# Nanobody design review: a Bacteroidota HicA family toxin

The target was a type II toxin-antitoxin system HicA family toxin from Bacteroidota.

Target sequence: MAVLDPKKAISNLLQKGFIKESSHHHYYEFWHDNKLVARTYSSHNGQELNDFLIASMAKQCGMPKKFFIEFAKCTKSKEDFINLLKEKGDI

Starting nanobody, numbered sequentially along the chain: QVQLVESGGGLVQAGGSLRLSCAASGRTDRIFAMGWFRQAQGKEREFVATIKWVGGRTYYTNSVKGRFTISRDDATNTVYLQMNSLKPEDTAIYYCAAVGFALIDDDLRESDAGYWGQGTQVTVSS

Backbone model:
């Protein structure tokens, strides 16, 4: 069962090219060739990302759950994500 | 947020054709996929076709494959469903849907849709 620190996970998403959109809902967006290709929500409430929240964020990013965990822990790179999107036909 | 307006429904004889349109307005830069569902009287709403916003990949339910074609016009943010060789069992209210998050799978589940149109009636007479 996976648990992630929300601040570290979000920081790692941002380092890999996600962009924070300062809105009421705390959305984070990934753009490729000027197209929005992933978007996820996190509330920044300090609560650990439990298995349910991790699965929800992974789905929103178009990632298998395991891929998202590895991405948030920096064992999957931005390039790995680009390749995933190409394999899926999303880009 | 995102508004979807369907058009193009109507009455047609079996074997005929119709083209449905769905115009998206509002925050259309946040659309990841659009598609069509249909609901026949007394049945649950079922998936028909989807098109991904980036890359343009399409997916169809088996009963319409080869007869229906989904396409989009990037300039107008409009999705089309060209329906050929229509059968009486295609009679339904057709709903346009849009997804505000990426999809893992090629098909679109009803629970994935964040935005819905009002629906347009398609009636195929024998």
């Amino acid at each position: 069962m996976a648990v992630l620190d929300p601040k570290k996970a979000i920081s790692n998403l941002l380092q890999k090219g996600f962009i924070k959109e300062s809105s009421h809902h705390h959305y984070y967006e990934f753009w490729h060739d000027n197209k929005l290709v992933a978007r996820t929500y996190s509330s920044h409430n300090g609560q650990e990302l439990n298995d349910f929240l991790i699965a929800s964020m992974a789905k929103q990013c178009g990632m298998p759950k395991k891929f998202f965990i590895e991405f948030a822990k920096c064992t999957k790179s931005k390039e790995d994500f680009i390749n995933l999107l190409k394999e899926k036909g999303d880009i | 947020q995102v508004q979807l307006v369907e058009s193009g429904g109507g009455l047609v004889q079996a074997g005929g054709s119709l083209r449905l349109s769905c115009a998206a307005s509002g925050r259309t830069d946040r659309i990841f996929a659009m598609g069509w569902f249909r609901q026949a009287q007394g049945k649950e709403r079922e998936f028909v076709a989807t098109i991904k916003w980036v890359g343009g990949r399409t997916y169809y339910t088996n009963s319409v494959k080869g007869r229906f074609t989904i396409s989009r016009d990037d300039a107008t943010n409009t999705v089309y469903l060209q329906m050929n060789s229509l059968k009486p069992e295609d009679t339904a209210i057709y709903y346009c849907a849009a997804v505000g998050f990426a999809l893992i799978d090629d098909d679109l589940r009803e629970s994935d849709a964040g935005y819905w149109g009002q629906g347009t009636q398609v009636t195929v007479s024998s």

All structures and binding effects here were computed, and only experiments could confirm them.

## CDR2, CDR3 and the target's loops

The first variant combined G55S in CDR2 with I104L and D106P in CDR3, and scored above the starting nanobody. The start had yielded no reliable binding mode. Now Ser55 hydrogen-bonded to the backbone of target Gly89 and lay against Ile91, while Leu104 rested on target Met63 and Pro64. Pro106 made no lasting contact, though proline can stiffen a loop. Individual contributions could not be separated, and all three substitutions entered the template, the best design so far, on which each new variant was built.

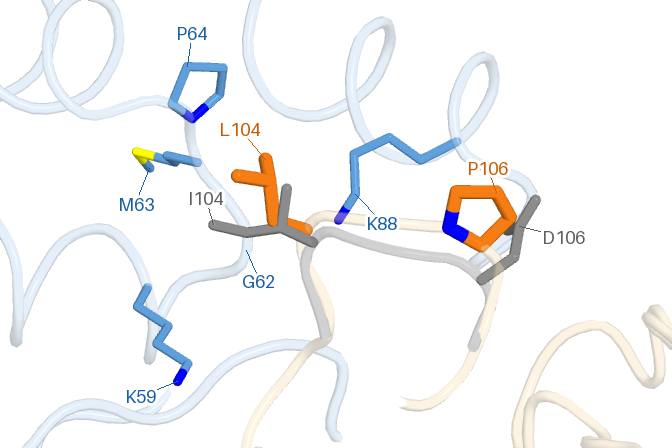
I104L and D106P near target Gly62, Met63 and Pro64, with old side chains gray, new ones orange and target residues blue. These views use one predicted model apiece and draw its polar contacts as dashes; the description keeps to bonds found in a majority of the models.

With V99S and G114A in CDR3, the modelled interface improved, and both were kept. Neither position engaged the target consistently before or after, and binder Arg30 even lost its salt bridge to target Glu29. The contacts did not explain the gain.

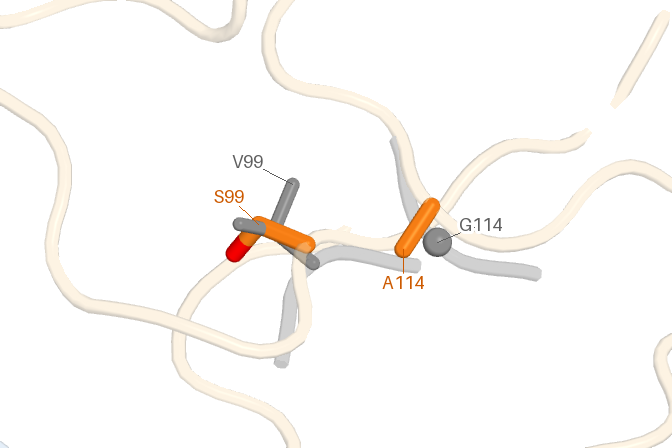
V99S and G114A, with no target residue close enough to draw.

## The Leu36–Arg39 strand and the Pro64 patch

F32D, V54E and F101S, one in each CDR, were expected to reduce affinity sharply. Binder Phe32 had covered the target strand from Leu36 to Arg39, Val54 had met Lys35 and Val37, and Phe101 had lain against Tyr27, Arg39 and Gln60. The variant could not be placed with confidence. Exchanging these nonpolar side chains for charged or small polar ones probably removed too much buried surface.

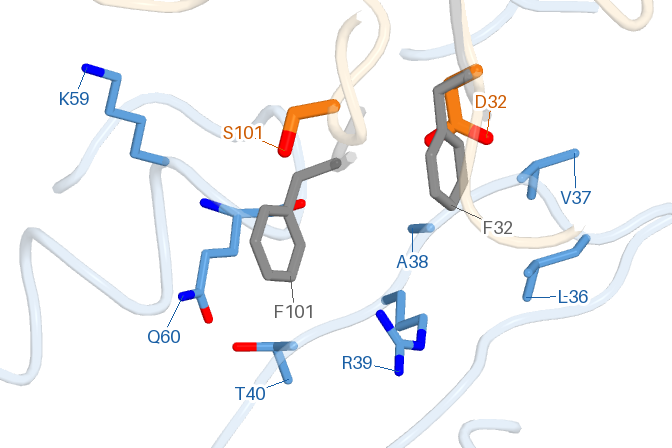
F32D and F101S laid onto the earlier design's pose, near target Leu36 to Thr40, Lys59 and Gln60.

M34V, alone in CDR1, was superior by the score and joined the template. Neither methionine nor valine had sustained contact with the target. This position usually points into the nanobody's core, so an effect on how the loop was supported is possible, but unproven.

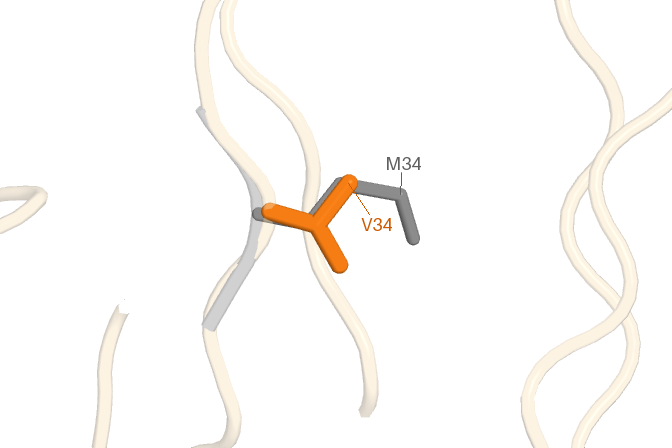
M34V, with no target residue within drawing range.

Pairing F101L with L104F in CDR3 made the modelled interface deteriorate badly. The template's Phe101 had spanned target Tyr27, Arg39 and Gln60, and its Leu104 had sat on Met63 and Pro64, whereas the variant had no dependable pose. Both positions stayed hydrophobic, which suggested that shape also mattered: a flat ring and a branched chain may not be interchangeable here.

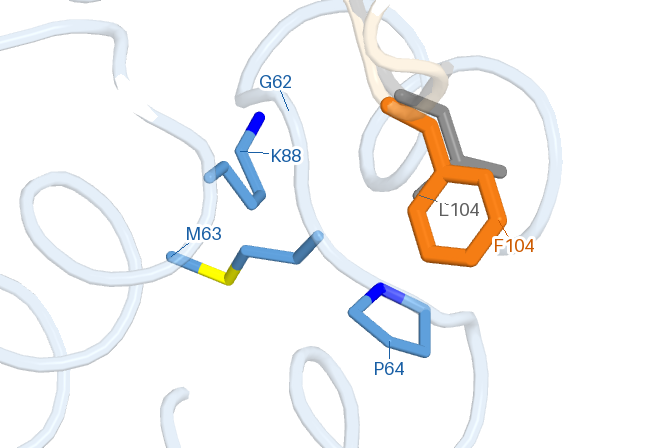
L104F beside target Gly62, Met63, Pro64 and Lys88.

D29L in CDR1 with L104Y in CDR3 scored far below the template. Binder residue 29 only grazed target Leu36 in either form. Tyr104 kept contact with Pro64 but left Met63 for Gly62 and Lys88, and binder Lys52 came close to target Lys88, a potentially repulsive pairing. As in the previous variant, an aromatic ring at 104 may have been too bulky, although neither tested it alone.

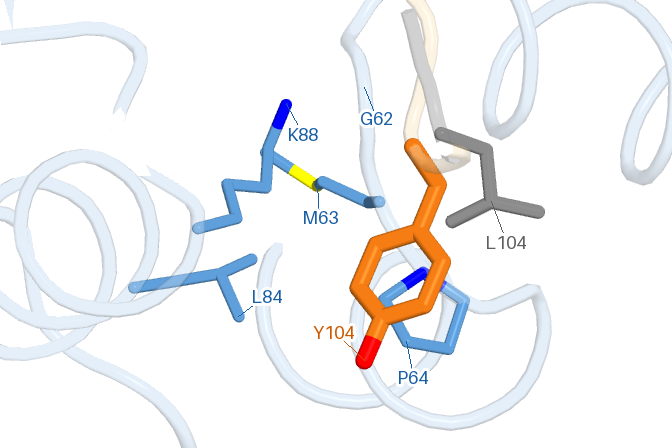
L104Y among target Gly62, Met63, Pro64, Leu84 and Lys88.

## The interface rim and Lys59

The combination of G56D in CDR2 with D107Y and E110A in CDR3 was expected to enhance affinity, and all three were carried forward. None of these positions held a stable contact before or after. Binder Lys52, however, gained packing against target Asp90, so the substitutions may have helped indirectly by adjusting the loops.

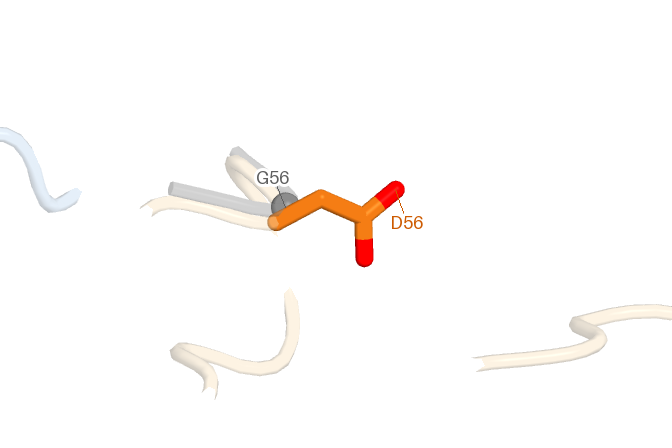
G56D, with no target residue near enough to appear.

A CDR3 variant carrying L104I, Y107E and D112E was inferior by the score. Ile104 touched target Gly62 and Met63 but lost Pro64. Glu112 still met target Lys59, though without the salt bridge that Asp112 had formed. Residue 107 stayed clear of the target, and binder Lys52 lost its packing on Asp90. Even conservative exchanges, moving a branch point or adding a methylene, seemed able to disturb the fit.

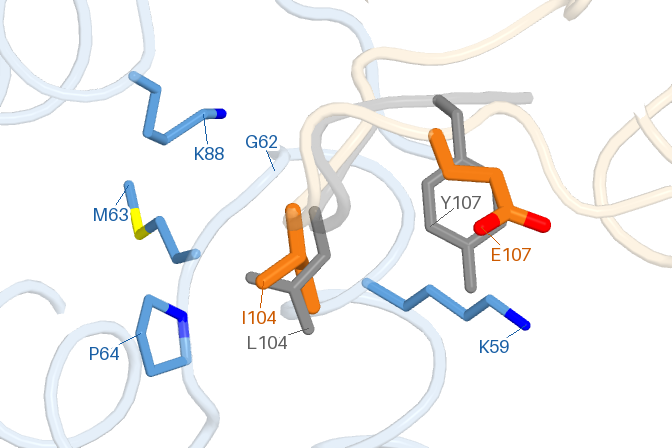
L104I and Y107E, with target Lys59, Gly62, Met63, Pro64 and Lys88.

## Around Arg39 and the Lys88–Ile91 tail

F32S, R57G and G100E, spread across the CDRs, scored far below the template. Binder Ser32 merely brushed target Val37 where phenylalanine had covered the strand, and Gly57 retained little of arginine's contact with target Gly89. Glu100 formed a salt bridge with target Arg39, which glycine had scarcely reached. That new charge pair apparently could not make up for the lost packing.

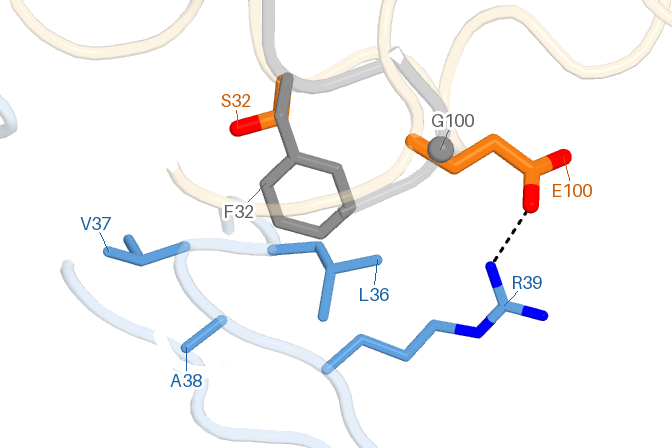
F32S and G100E along target Leu36, Val37, Ala38 and Arg39.

K52Q, a single substitution in CDR2, was expected to reduce affinity. Lys52 had hydrogen-bonded to the backbone of target Lys88 and had both packed against and formed a salt bridge with Asp90. The shorter, neutral glutamine only skimmed Gly89 and Asp90. Binder Ser55 also lost its packing on Asp90, while Val54 gained contact with Ile91. This isolated comparison supported a long, positively charged side chain at 52.

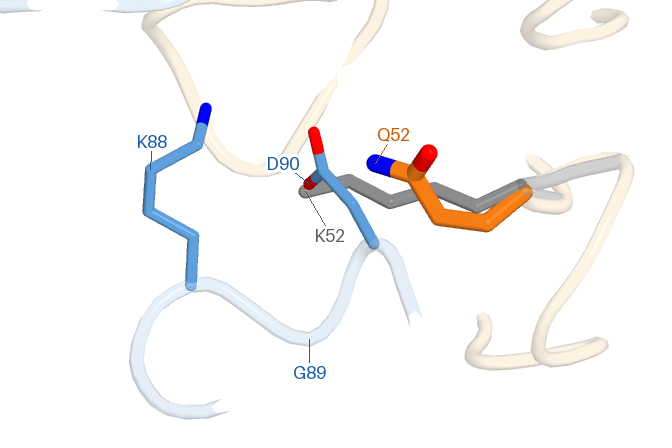
K52Q facing target Lys88, Gly89 and Asp90.

When R30G, V54T and D112G were introduced, one per CDR, the modelled interface deteriorated severely. Binder Arg30 had been forming salt bridges with target Glu21 and Glu29 and lying against Arg39, despite their like charges. Val54 had touched target Lys35, and Asp112 had paired with Lys59. No credible pose remained, plausibly because the glycines removed charge pairs from separate parts of the interface.

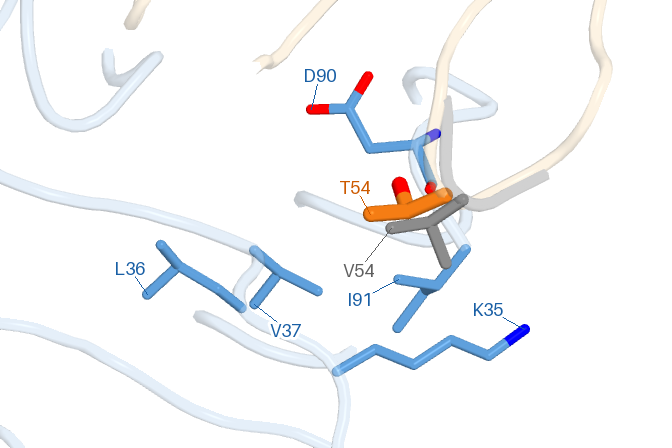
V54T superimposed on the earlier design's pose, near target Lys35 to Val37, Asp90 and Ile91.

D29V, S55N and F101Y together proved inferior by the score. Binder residue 29 remained marginal at target Leu36. Asn55 hydrogen-bonded to the backbones of target Gly89 and Asp90 but gave up serine's packing on Asp90 and Ile91, while Tyr101 kept Arg39 and Gln60 and lost Tyr27. Binder Val54 and Gly100 gained backbone hydrogen bonds to target Lys35 and Arg39, respectively, and Val54 also reached Asp90. The extra hydrogen bonds may have been worth less than the close fit they replaced.

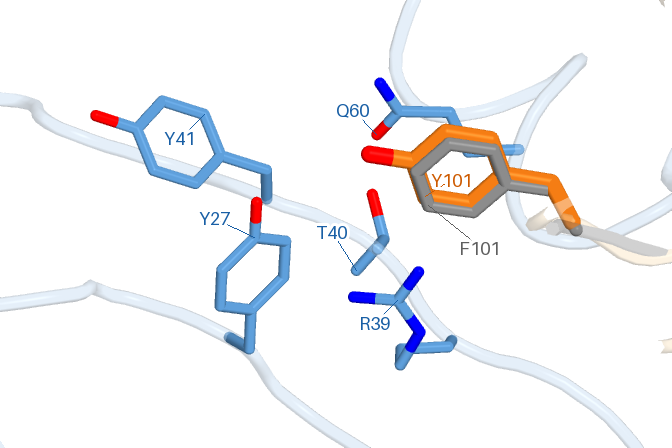
F101Y near target Tyr27, Arg39, Thr40, Tyr41 and Gln60.

S55G, which restored the starting residue, scored below the template. Without a side chain, the position lost its hydrogen bond to the backbone of target Gly89 and its packing on Asp90 and Ile91, leaving only faint contact. Binder Lys52 again lost its packing on Asp90. This isolated a benefit of Ser55, which seemed both to hold the target's tail and to steady the nearby lysine.

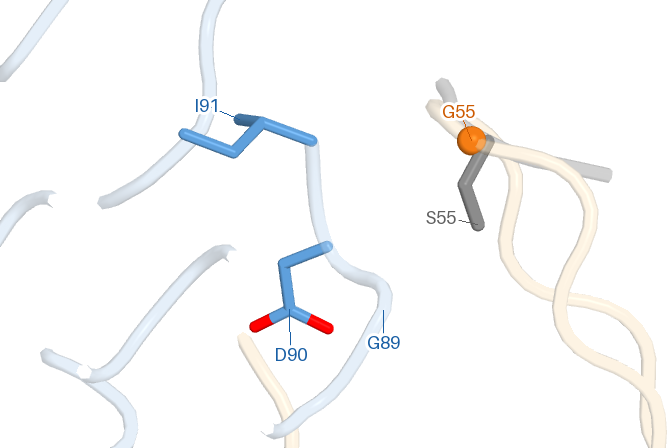
S55G next to target Gly89, Asp90 and Ile91.

## The strand face, Gln60 and the acidic patch

F32I in CDR1 with R57K in CDR2 scored about level with the template and was not adopted. Ile32 kept target Leu36 and Ala38 but lost Val37 and Arg39, while Lys57 met target Gly89 as arginine had. Binder Arg30 stopped packing on Arg39, but Gly100 gained a backbone hydrogen bond to it, and Ala102 settled against target Ala38 and Cys61. These gains may have offset the smaller hydrophobic side chain at 32.

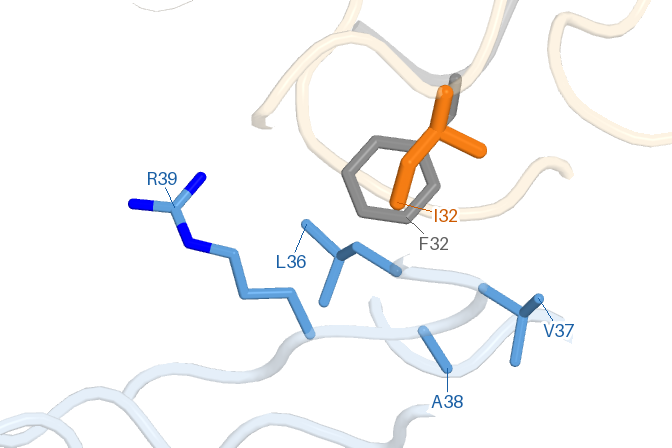
F32I against target Leu36, Val37, Ala38 and Arg39.

The adjacent CDR3 substitutions F101N, A102H and L103N were expected to reduce affinity greatly. Asn101 retained only target Gln60. Ala102 had shared a backbone-to-backbone hydrogen bond with Gln60, whereas His102 bonded to the backbone of target Val37 and contacted Gly62 and Asp90. Asn103 preserved the backbone hydrogen bond to target Lys88. Binder Val54 reached Ile91, but Phe32 lost Arg39, and Lys52 lost its Lys88 hydrogen bond and Asp90 packing. Removing the phenyl ring and enlarging residue 102 probably unsettled the neighbouring loops too.

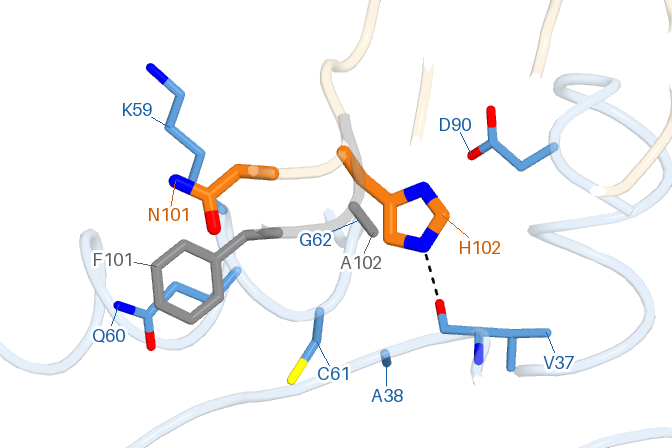
A102H and F101N near target Val37, Ala38, Lys59 to Gly62 and Asp90.

R30E, S55D and L103Q left the variant far inferior by the score. In the template, binder Arg30 had paired with target Glu21 and Glu29, Ser55 had held Gly89 to Ile91, and Leu103 had made a backbone hydrogen bond to Lys88. The variant had no trustworthy pose. Repulsion was a likely cause, since the new carboxylates would face the target's glutamates and Asp90.

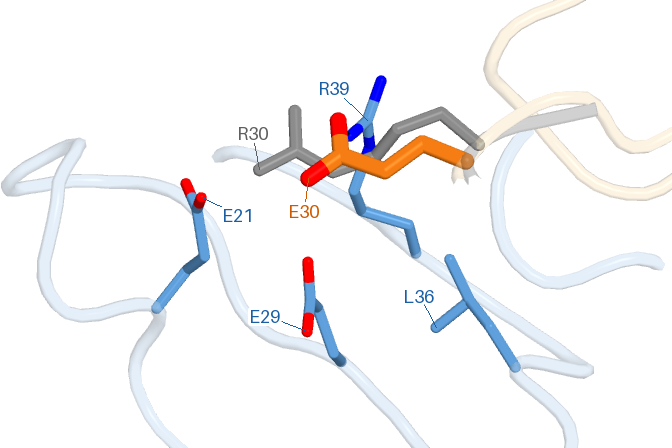
R30E with target Glu21, Glu29, Leu36 and Arg39.

## The complete interface

The best design carried M34V, G55S, G56D, V99S, I104L, D106P, D107Y, E110A and G114A. It scored far above the start, with a moderately confident predicted interface.

Final sequence: QVQLVESGGGLVQAGGSLRLSCAASGRTDRIFAVGWFRQAQGKEREFVATIKWVSDRTYYTNSVKGRFTISRDDATNTVYLQMNSLKPEDTAIYYCAASGFALLDPYLRASDAAYWGQGTQVTVSS

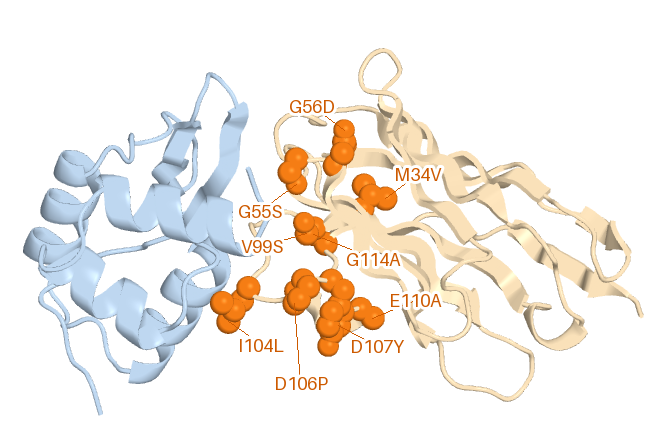
The whole final complex, with the target pale blue, the binder pale orange and side chains differing from the start as orange spheres.

The predictions favored nonpolar coverage of the target's strands: binder Phe32 along Leu36 to Arg39, with isoleucine tolerated in one combination, Phe101 against Tyr27, Arg39 and Gln60, and Val54 at Lys35. In CDR3, they favored a small Ala102 and the backbone hydrogen bonds of residues 102 and 103 to target Gln60 and Lys88, followed by Leu104 on Met63 and Pro64.

Around this core, they favored complementary charges, with binder Arg30 at target Glu21 and Glu29, Lys52 at Asp90 and Asp112 at Lys59. The target's tail also suited a small hydrogen-bonding Ser55 and a long basic residue at 57. Only Lys52 and Ser55 among these were tested alone, so the other preferences remained inferences from combined substitutions.

The models argued against small polar residues at 32 or 101, aromatic rings at 104, acids at 30 or 55, and trading established packing for extra hydrogen bonds or salt bridges. Positions without direct contact were worth varying, since several predicted gains arose there.